Mutating a nanobody against a STAS domain protein

Our target was a STAS domain-containing protein from Actinomycetes, or possibly just one domain of it. The site was a largely helical surface with a loop at one side, rich in hydrophobic side chains and dotted with charges.

The target sequence was: MTIAITTFDCGGARIRAHCRHLATVVSIWGEIDSDNVERVGEYLRRFILGNSPVVLDMSGVTEFTLAGVPLLSMFDDGCNAAGVEWTLVPSEAVSAMVGDVFPANHSVHEALRDLADAIDNRRQLVLPLIKKSA

The starting nanobody was: QVQLVESGGGLVQAGGSLRLSCAASGFTGRVWRMEWYRQAPGKEREGVASINIKGHGTRYADSVKGRFTISRDNAKNTVYLQMNSLKPEDTAVYYCNVLAILSEYSAGGYWGQGTQVTVSA

Computed backbone of the complex, before any changes:
């Protein structure tokens, strides 16, 4: 069975999700504005419920108006409430609008490495109590 | 209705200080980012300083770094601009700009009326 990476069309934007070992990478390309922000947001909600960490890759977003800010605010609030870890990979357009409000990385590869390091650090806080006492 | 009330402008001698305030009211949502802009006679409006919803992530124009400090009081939805070591080239109308999340998928930007800052030699 082929796990198809289906591109979801949200008007001026396209979205693709790719499940990786440590995280789901959700990539968005194109434009996010008041015309499509709701469709993009409703699609993104599925990843809040998935229990896997999320890398929200917006490096391909060429236009990101103020209307896109509520989208990221909703996603952050949802992830925090559900205990889902996430990080942003912004484009210049996205960075100009959101600045440093959200945890961000320069690339998907950096984001995945940082997630791996965070998981390993939490395990090291527990492992001395279990592993070394054996 | 959304209101932005700027205050603290005035006339000051070079080397002096002023503290500007911008109070935002009438929002039903969250104030995302608060910024100060200025416009000198015959020039385009330029960004001066900004601060995000978390009260950090401050940014400054190169011309004011080290002299101006932006801060905010989230409980009052108020942003401040402490202006020290003022120079005649700081003379301008200073504007407050507020970016707010109004609802789940809606946001807006709002401008104040401006406050005059005049720095005499």
């Amino acid at each position: 069975m082929t796990i198809a990476i289906t591109t979801f069309d949200c008007g001026g934007a396209r979205i693709r999700a790719h499940c990786r070992h440590l995280a789901t990478v959700v990539s968005i390309w194109g434009e996010i504005d008041s015309d499509n922000v709701e469709r993009v947001g409703e699609y993104l909600r599925r990843f809040i419920l998935g229990n896997s960490p999320v890398v929200l890759d917006m490096s391909g977003v060429t236009e990101f108006t103020l209307a896109g800010v509520p989208l990221l605010s909703m996603f952050d609030d949802g992830c925090n409430a559900a205990g889902v870890e996430w990080t942003l990979v912004p484009s210049e357009a996205v960075s100009a609008m959101v600045g440093d409000v959200f945890p961000a990385n320069h690339s998907v590869h950096e984001a995945l490495r940082d997630l791996a390091d965070a998981i390993d650090n939490r395990r090291q806080l527990v492992l001395p109590l279990i592993k070394k006492s054996a | 209705q959304v209101q932005l009330v700027e205050s603290g402008g005035g006339l000051v001698q070079a080397g002096g200080s002023l503290r500007l305030s911008c109070a935002a009211s009438g929002f039903t949502g969250r104030v995302w980012r608060m910024e100060w802009y200025r416009q000198a006679p015959g020039k385009e409006r330029e960004g001066v300083a900004s601060i995000n919803i978390k009260g950090h992530g401050t940014r400054y124009a190169d011309s004011v770094k080290g002299r101006f400090t932006i801060s905010r009081d989230n409980a009052k939805n108020t942003v401040y601009l402490q202006m020290n070591s003022l120079k005649p080239e700081d003379t301008a109308v200073y504007y407050c700009n507020v970016l707010a999340i109004l609802s789940e998928y809606s946001a807006g930007g709002y401008w104040g009326q401006g406050t005059q800052v005049t720095v005499s030699a």

Numbering ran sequentially along each chain, with no antibody scheme. The target's helices supplied three stretches, V37 to R45, L66 to M74 and S95 to V98, and its loop ran from G99 to F102. Nothing was measured experimentally, so every structure and binding effect was a computational prediction. A script chose the mutations, and each mutant was compared with the best design so far, which we will call the reference.

The first mutant combined R30L and I101F. In the binder's CDR1, R30 had a hydrogen bond to target S73 and a salt bridge to D77, while I101 in CDR3 rested on target V69 and P70. Computed binding dropped sharply. No reliable binding geometry emerged, leaving no new contacts to inspect. Leucine could not supply arginine's polar bonds, and phenylalanine may have been too bulky, but the two effects could not be separated.

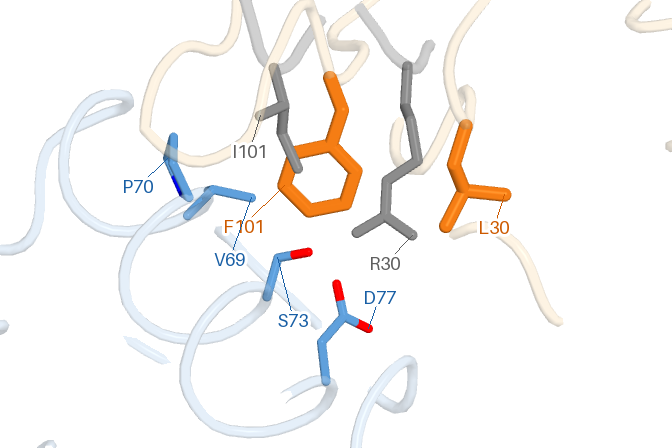
Binder mutations R30L and I101F near target V69, P70, S73 and D77, with old side chains gray, new ones orange and target residues blue. Here and below, any dashes link polar atoms that lie close in one sampled model; the text follows the consensus of the predictions, so the two can differ.

Next came R30I with G108N, replacing the same arginine and a CDR3 glycine that only grazed target L66. This mutant ranked lower than the reference. Its placement was uncertain, and the cause could have been either the lost polar bonds or the loss of glycine's backbone freedom.

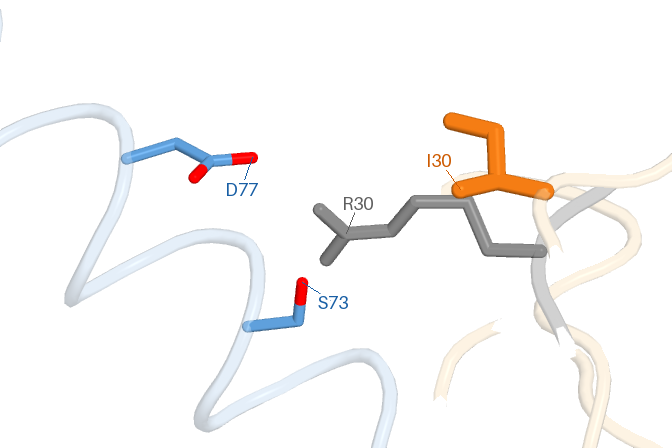
Binder R30I beside target S73 and D77.

I101L was then paired with Y105E. I101 had touched target V69 and P70, and Y105, also in CDR3, had lain across target V37, E38 and G41, hydrogen bonding to E42 and R45. The predicted loss was large. With no dependable complex, we could only infer a reason: glutamate removed a broad ring and brought negative charge toward the acidic E38 and E42.

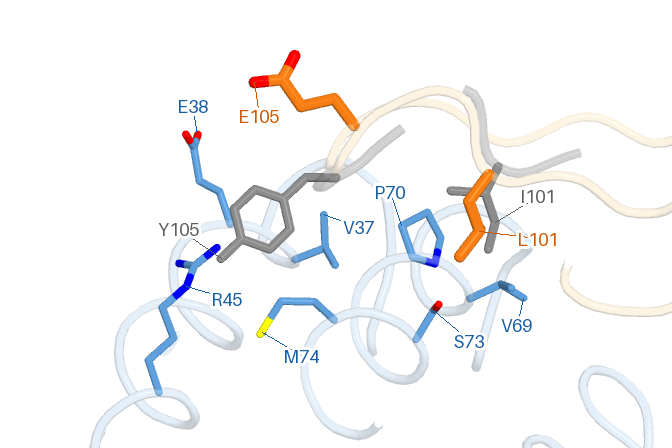
Binder I101L and Y105E with target V37, E38, R45, V69 and P70.

S106W and A107F enlarged two CDR3 neighbors. The serine had brushed target P70, and the alanine had nestled against L66 and P70. The modelled interaction got much weaker. The binder found no convincing position, perhaps because two rings crowded a space suited to small residues.

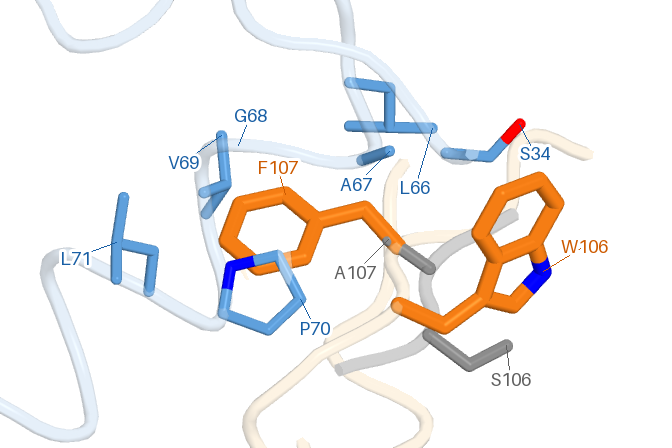
Binder S106W and A107F, overlaid on the reference pose, near target L66, A67, P70 and L71.

Another mutant joined N52F, at a CDR2 residue touching target V101, with Y105I, at the tyrosine lying along the target's V37 to R45 stretch. Together they were predicted to weaken binding. The geometry was unresolved. Isoleucine plausibly covered the helix less well than a ring, though position 52 could not be judged from this pair.

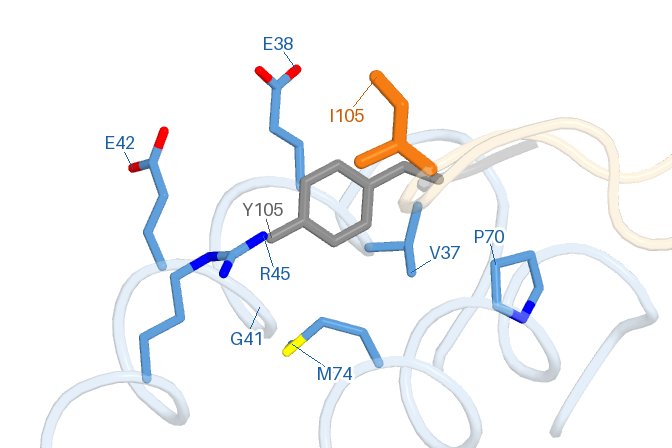
Binder Y105I facing target V37, E38, G41, E42 and R45.

I101L returned with G109V, changing the isoleucine on target V69 and P70 and a CDR3 glycine at the fringe of L66. Computed binding was essentially unchanged, and the reference stayed. L101 kept the same partners. V109 leaned on target L66 as binder A107 lost that contact, and binder E104 gained a backbone hydrogen bond with target L71. These shifts may have balanced out. Leucine's acceptance here also pointed toward Y105E as the main trouble in the earlier pairing.

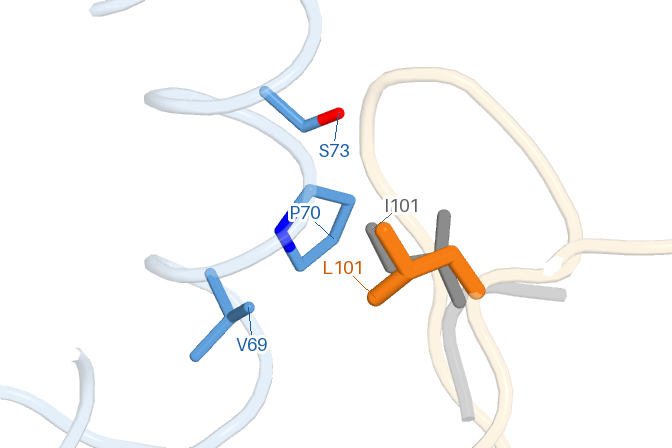
Binder I101L beside target V69, P70 and S73.

S103D and G109A altered CDR3 residues with only glancing contact, to target P70 and L66 respectively. The result was a predicted loss. No trustworthy complex emerged, and such faint original contacts did not explain the decline.

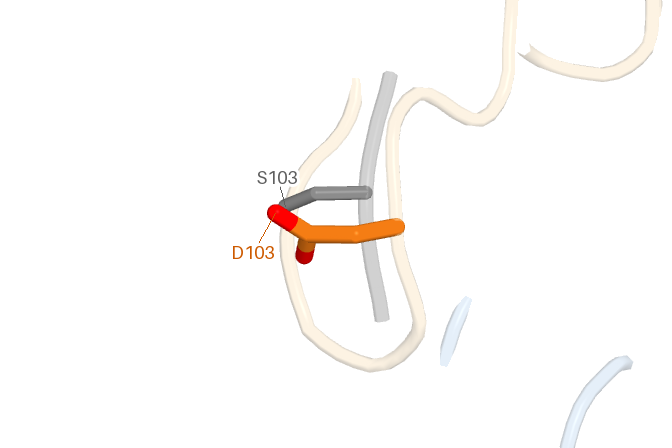
Binder S103D, with no target residue near enough to draw.

Then came Y105L and A107N, replacing the ring over target V37, E38 and G41 and the methyl group against L66 and P70. This mutant ranked far lower. Its contacts could not be assigned, but it may have suffered both from losing the ring and from pushing a polar amide against a hydrophobic patch.

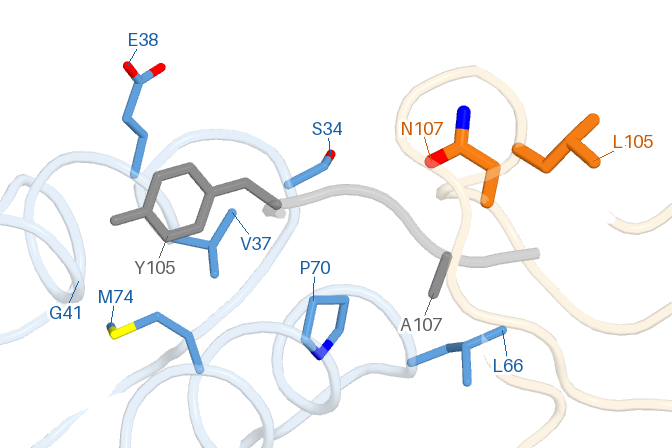
Binder Y105L and A107N, overlaid on the reference pose, with target V37, E38, G41, L66 and P70.

K54E and L99K changed a CDR2 lysine resting on target V101 and a CDR3 leucine resting on L66. Computed binding went down. The binder's position was again unclear. Burying a charge against L66 was one likely cost, and glutamate at 54 may have been repelled by nearby target aspartates.

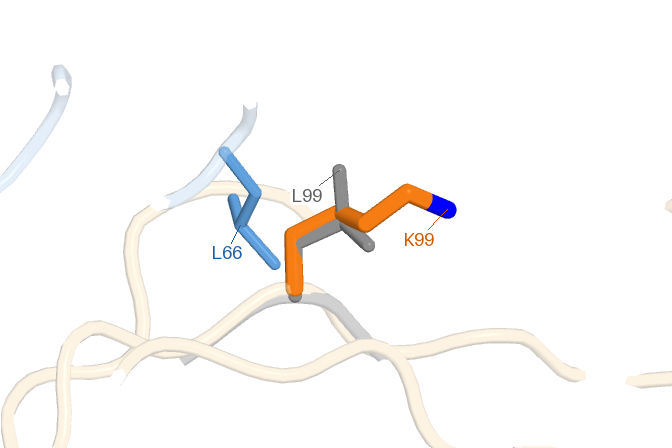
Binder L99K, overlaid on the reference pose, beside target L66.

Y105W was tried with S106R. The tyrosine had covered target V37, E38 and G41 and bonded to E42 and R45, while the serine had skimmed P70. The modelled interaction got stronger, and this mutant became the reference. W105 gave up those hydrogen bonds but kept the packing and extended it to target E42, P70 and M74. R106 still hardly reached P70. The larger ring, bridging two helical stretches, was the likelier contributor, although neither mutation was tested alone.

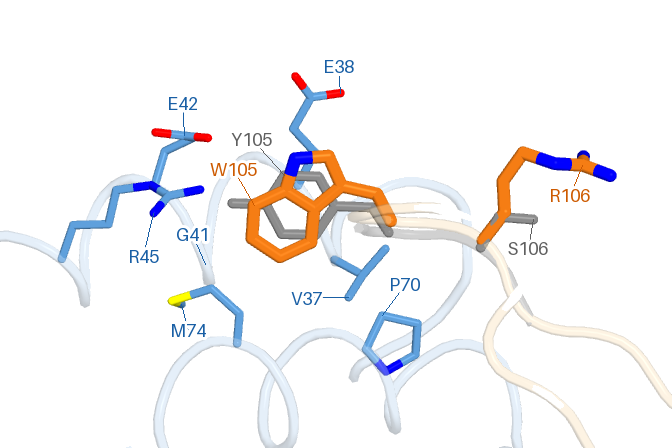
Binder Y105W and S106R with target V37, E38, G41, E42, R45, P70 and M74.

On that background came N52F and I53W in CDR2. Both old residues touched target V101, and in this reference N52 also hydrogen bonded to D100. The pair was predicted to strengthen binding and was carried forward. F52 spread across target M97, V98, G99 and V101, whereas W53 made no lasting contact. The backbone of binder H56 picked up a hydrogen bond to target D100, and binder R33 lost its bond to the M97 backbone. Better hydrophobic coverage by F52 seemed a reasonable explanation, though W53 could have helped indirectly. In hindsight, Y105I had probably been the liability when N52F first appeared.

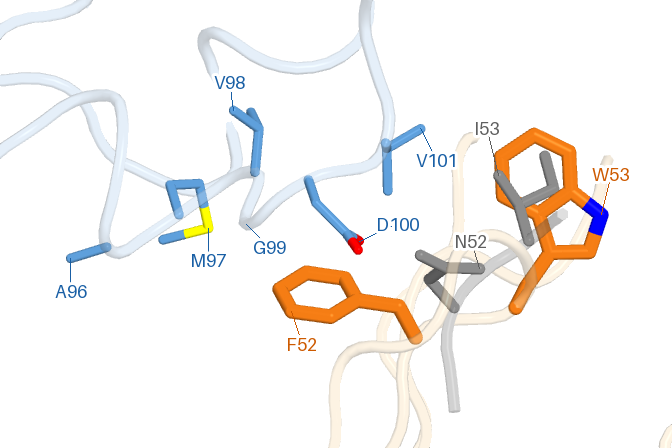
Binder N52F and I53W beside target A96 through V101.

R30E and K54R followed, altering the arginine bonded to target S73 and D77 and the lysine on V101. This mutant ranked about level with the reference and was not kept. E30 had no stable partner, and binder H56 lost its bond to target D100. R54, however, stayed on V101 and formed salt bridges with target D76 and D77. Either those bridges compensated, or R30 mattered less than its contacts suggested.

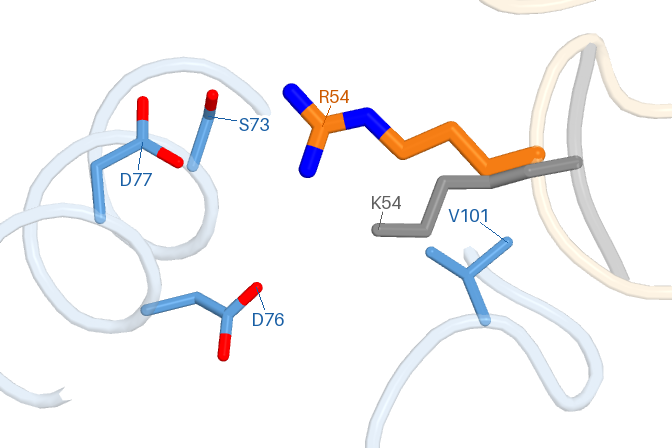
Binder K54R with target S73, D76, D77 and V101.

F52E and W105Y then changed the phenylalanine covering target M97, V98, G99 and V101, and the tryptophan, which in this reference reached from V37 across to P70, L71 and M74 and hydrogen bonded to E42. Computed binding fell steeply. E52 retained packing only on V101 and sat near the like charge of target D100. Y105 hydrogen bonded to E42 and R45 but no longer reached P70 or L71. Binder R33 regained its bond to the target M97 backbone, while binder W32 lost its own there and H56 lost its bond to D100. Reduced packing and charge repulsion probably outweighed the recovered hydrogen bonds.

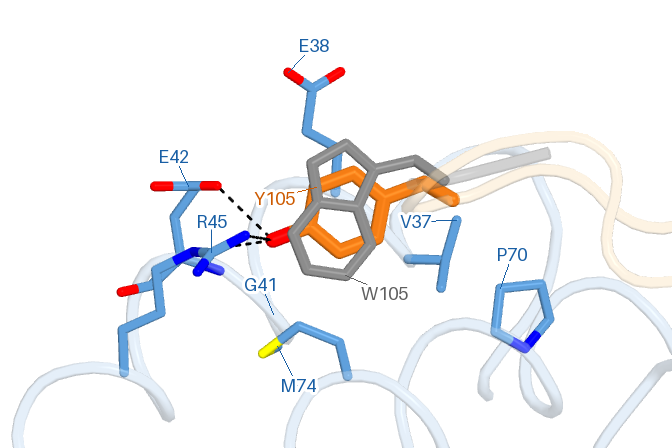
Binder W105Y with target V37, E38, G41, E42, R45, P70 and M74.

R30E was also paired with S50N. The arginine still engaged target S73 and D77, and the CDR2 serine had no persistent target contact. This brought a predicted gain, and the mutant became the reference. Neither new residue held on to the target. Binder R33 recovered its bond to the target M97 backbone, and H56 lost its bond to D100. The contacts did not explain the gain, but R30's salt bridge was evidently dispensable in this background.

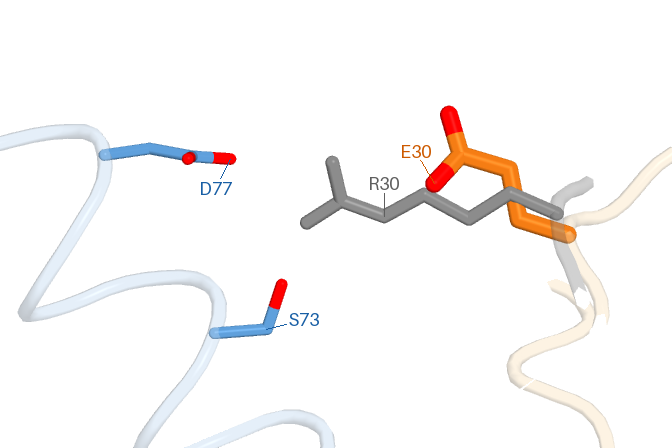
Binder R30E near target S73 and D77.

R106T and G109S changed CDR3 residues that just skirted target P70 and L66. The modelled interaction held steady, and the reference was retained. T106 remained marginal at P70 and S109 made no consistent contact, as might be expected at the edge of an interface.

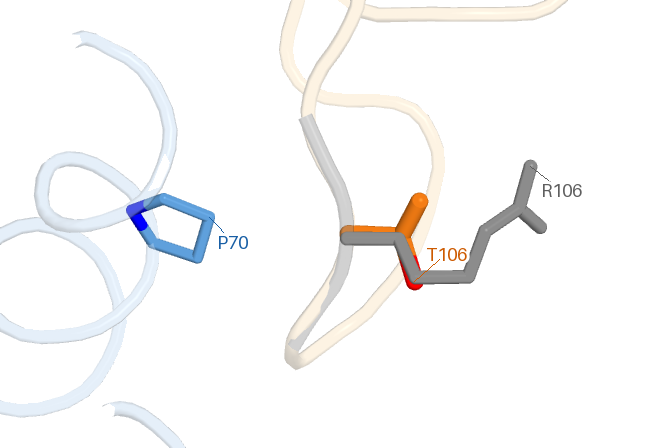
Binder R106T beside target P70.

The best design overall therefore carried R30E, S50N, N52F, I53W, Y105W and S106R. It ranked far higher than the start, and its interface was predicted with confidence.

Its sequence was: QVQLVESGGGLVQAGGSLRLSCAASGFTGEVWRMEWYRQAPGKEREGVANIFWKGHGTRYADSVKGRFTISRDNAKNTVYLQMNSLKPEDTAVYYCNVLAILSEWRAGGYWGQGTQVTVSA

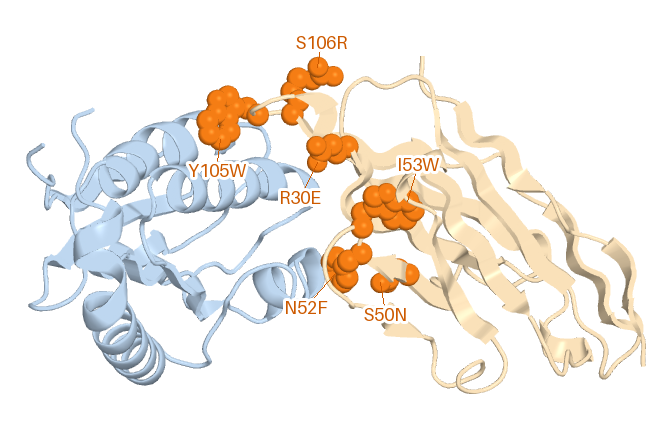
The whole final complex, with the target pale blue, the binder pale orange and side chains that differ from the start as orange spheres.

So what did this target want? The predictions favored broad aromatic side chains on both sides of the site: binder W105 between the target's V37 and P70 helices, and F52 over M97, V98, G99 and V101. Binder W32, never mutated, covered target V69, V98, V101 and F102. In the middle, aliphatic residues suited target L66, V69 and P70, with leucine at binder position 99, isoleucine or leucine at 101, and a small alanine at 107. Polar contacts, also untested, completed the interface, as binder R33 and R59 bonded to the target backbone around A96 and binder E104 paired with target R45. Binder positions 30 and 106 allowed more variety.

Because mutations came in pairs, the warnings remained inferences. The predictions disfavored designs with a nonaromatic residue at binder position 105, an acid at 52 near target D100, a charge at 99, or a bulky or polar group at 107. Above all, they favored covering the target's hydrophobic surface, even at the price of a hydrogen bond.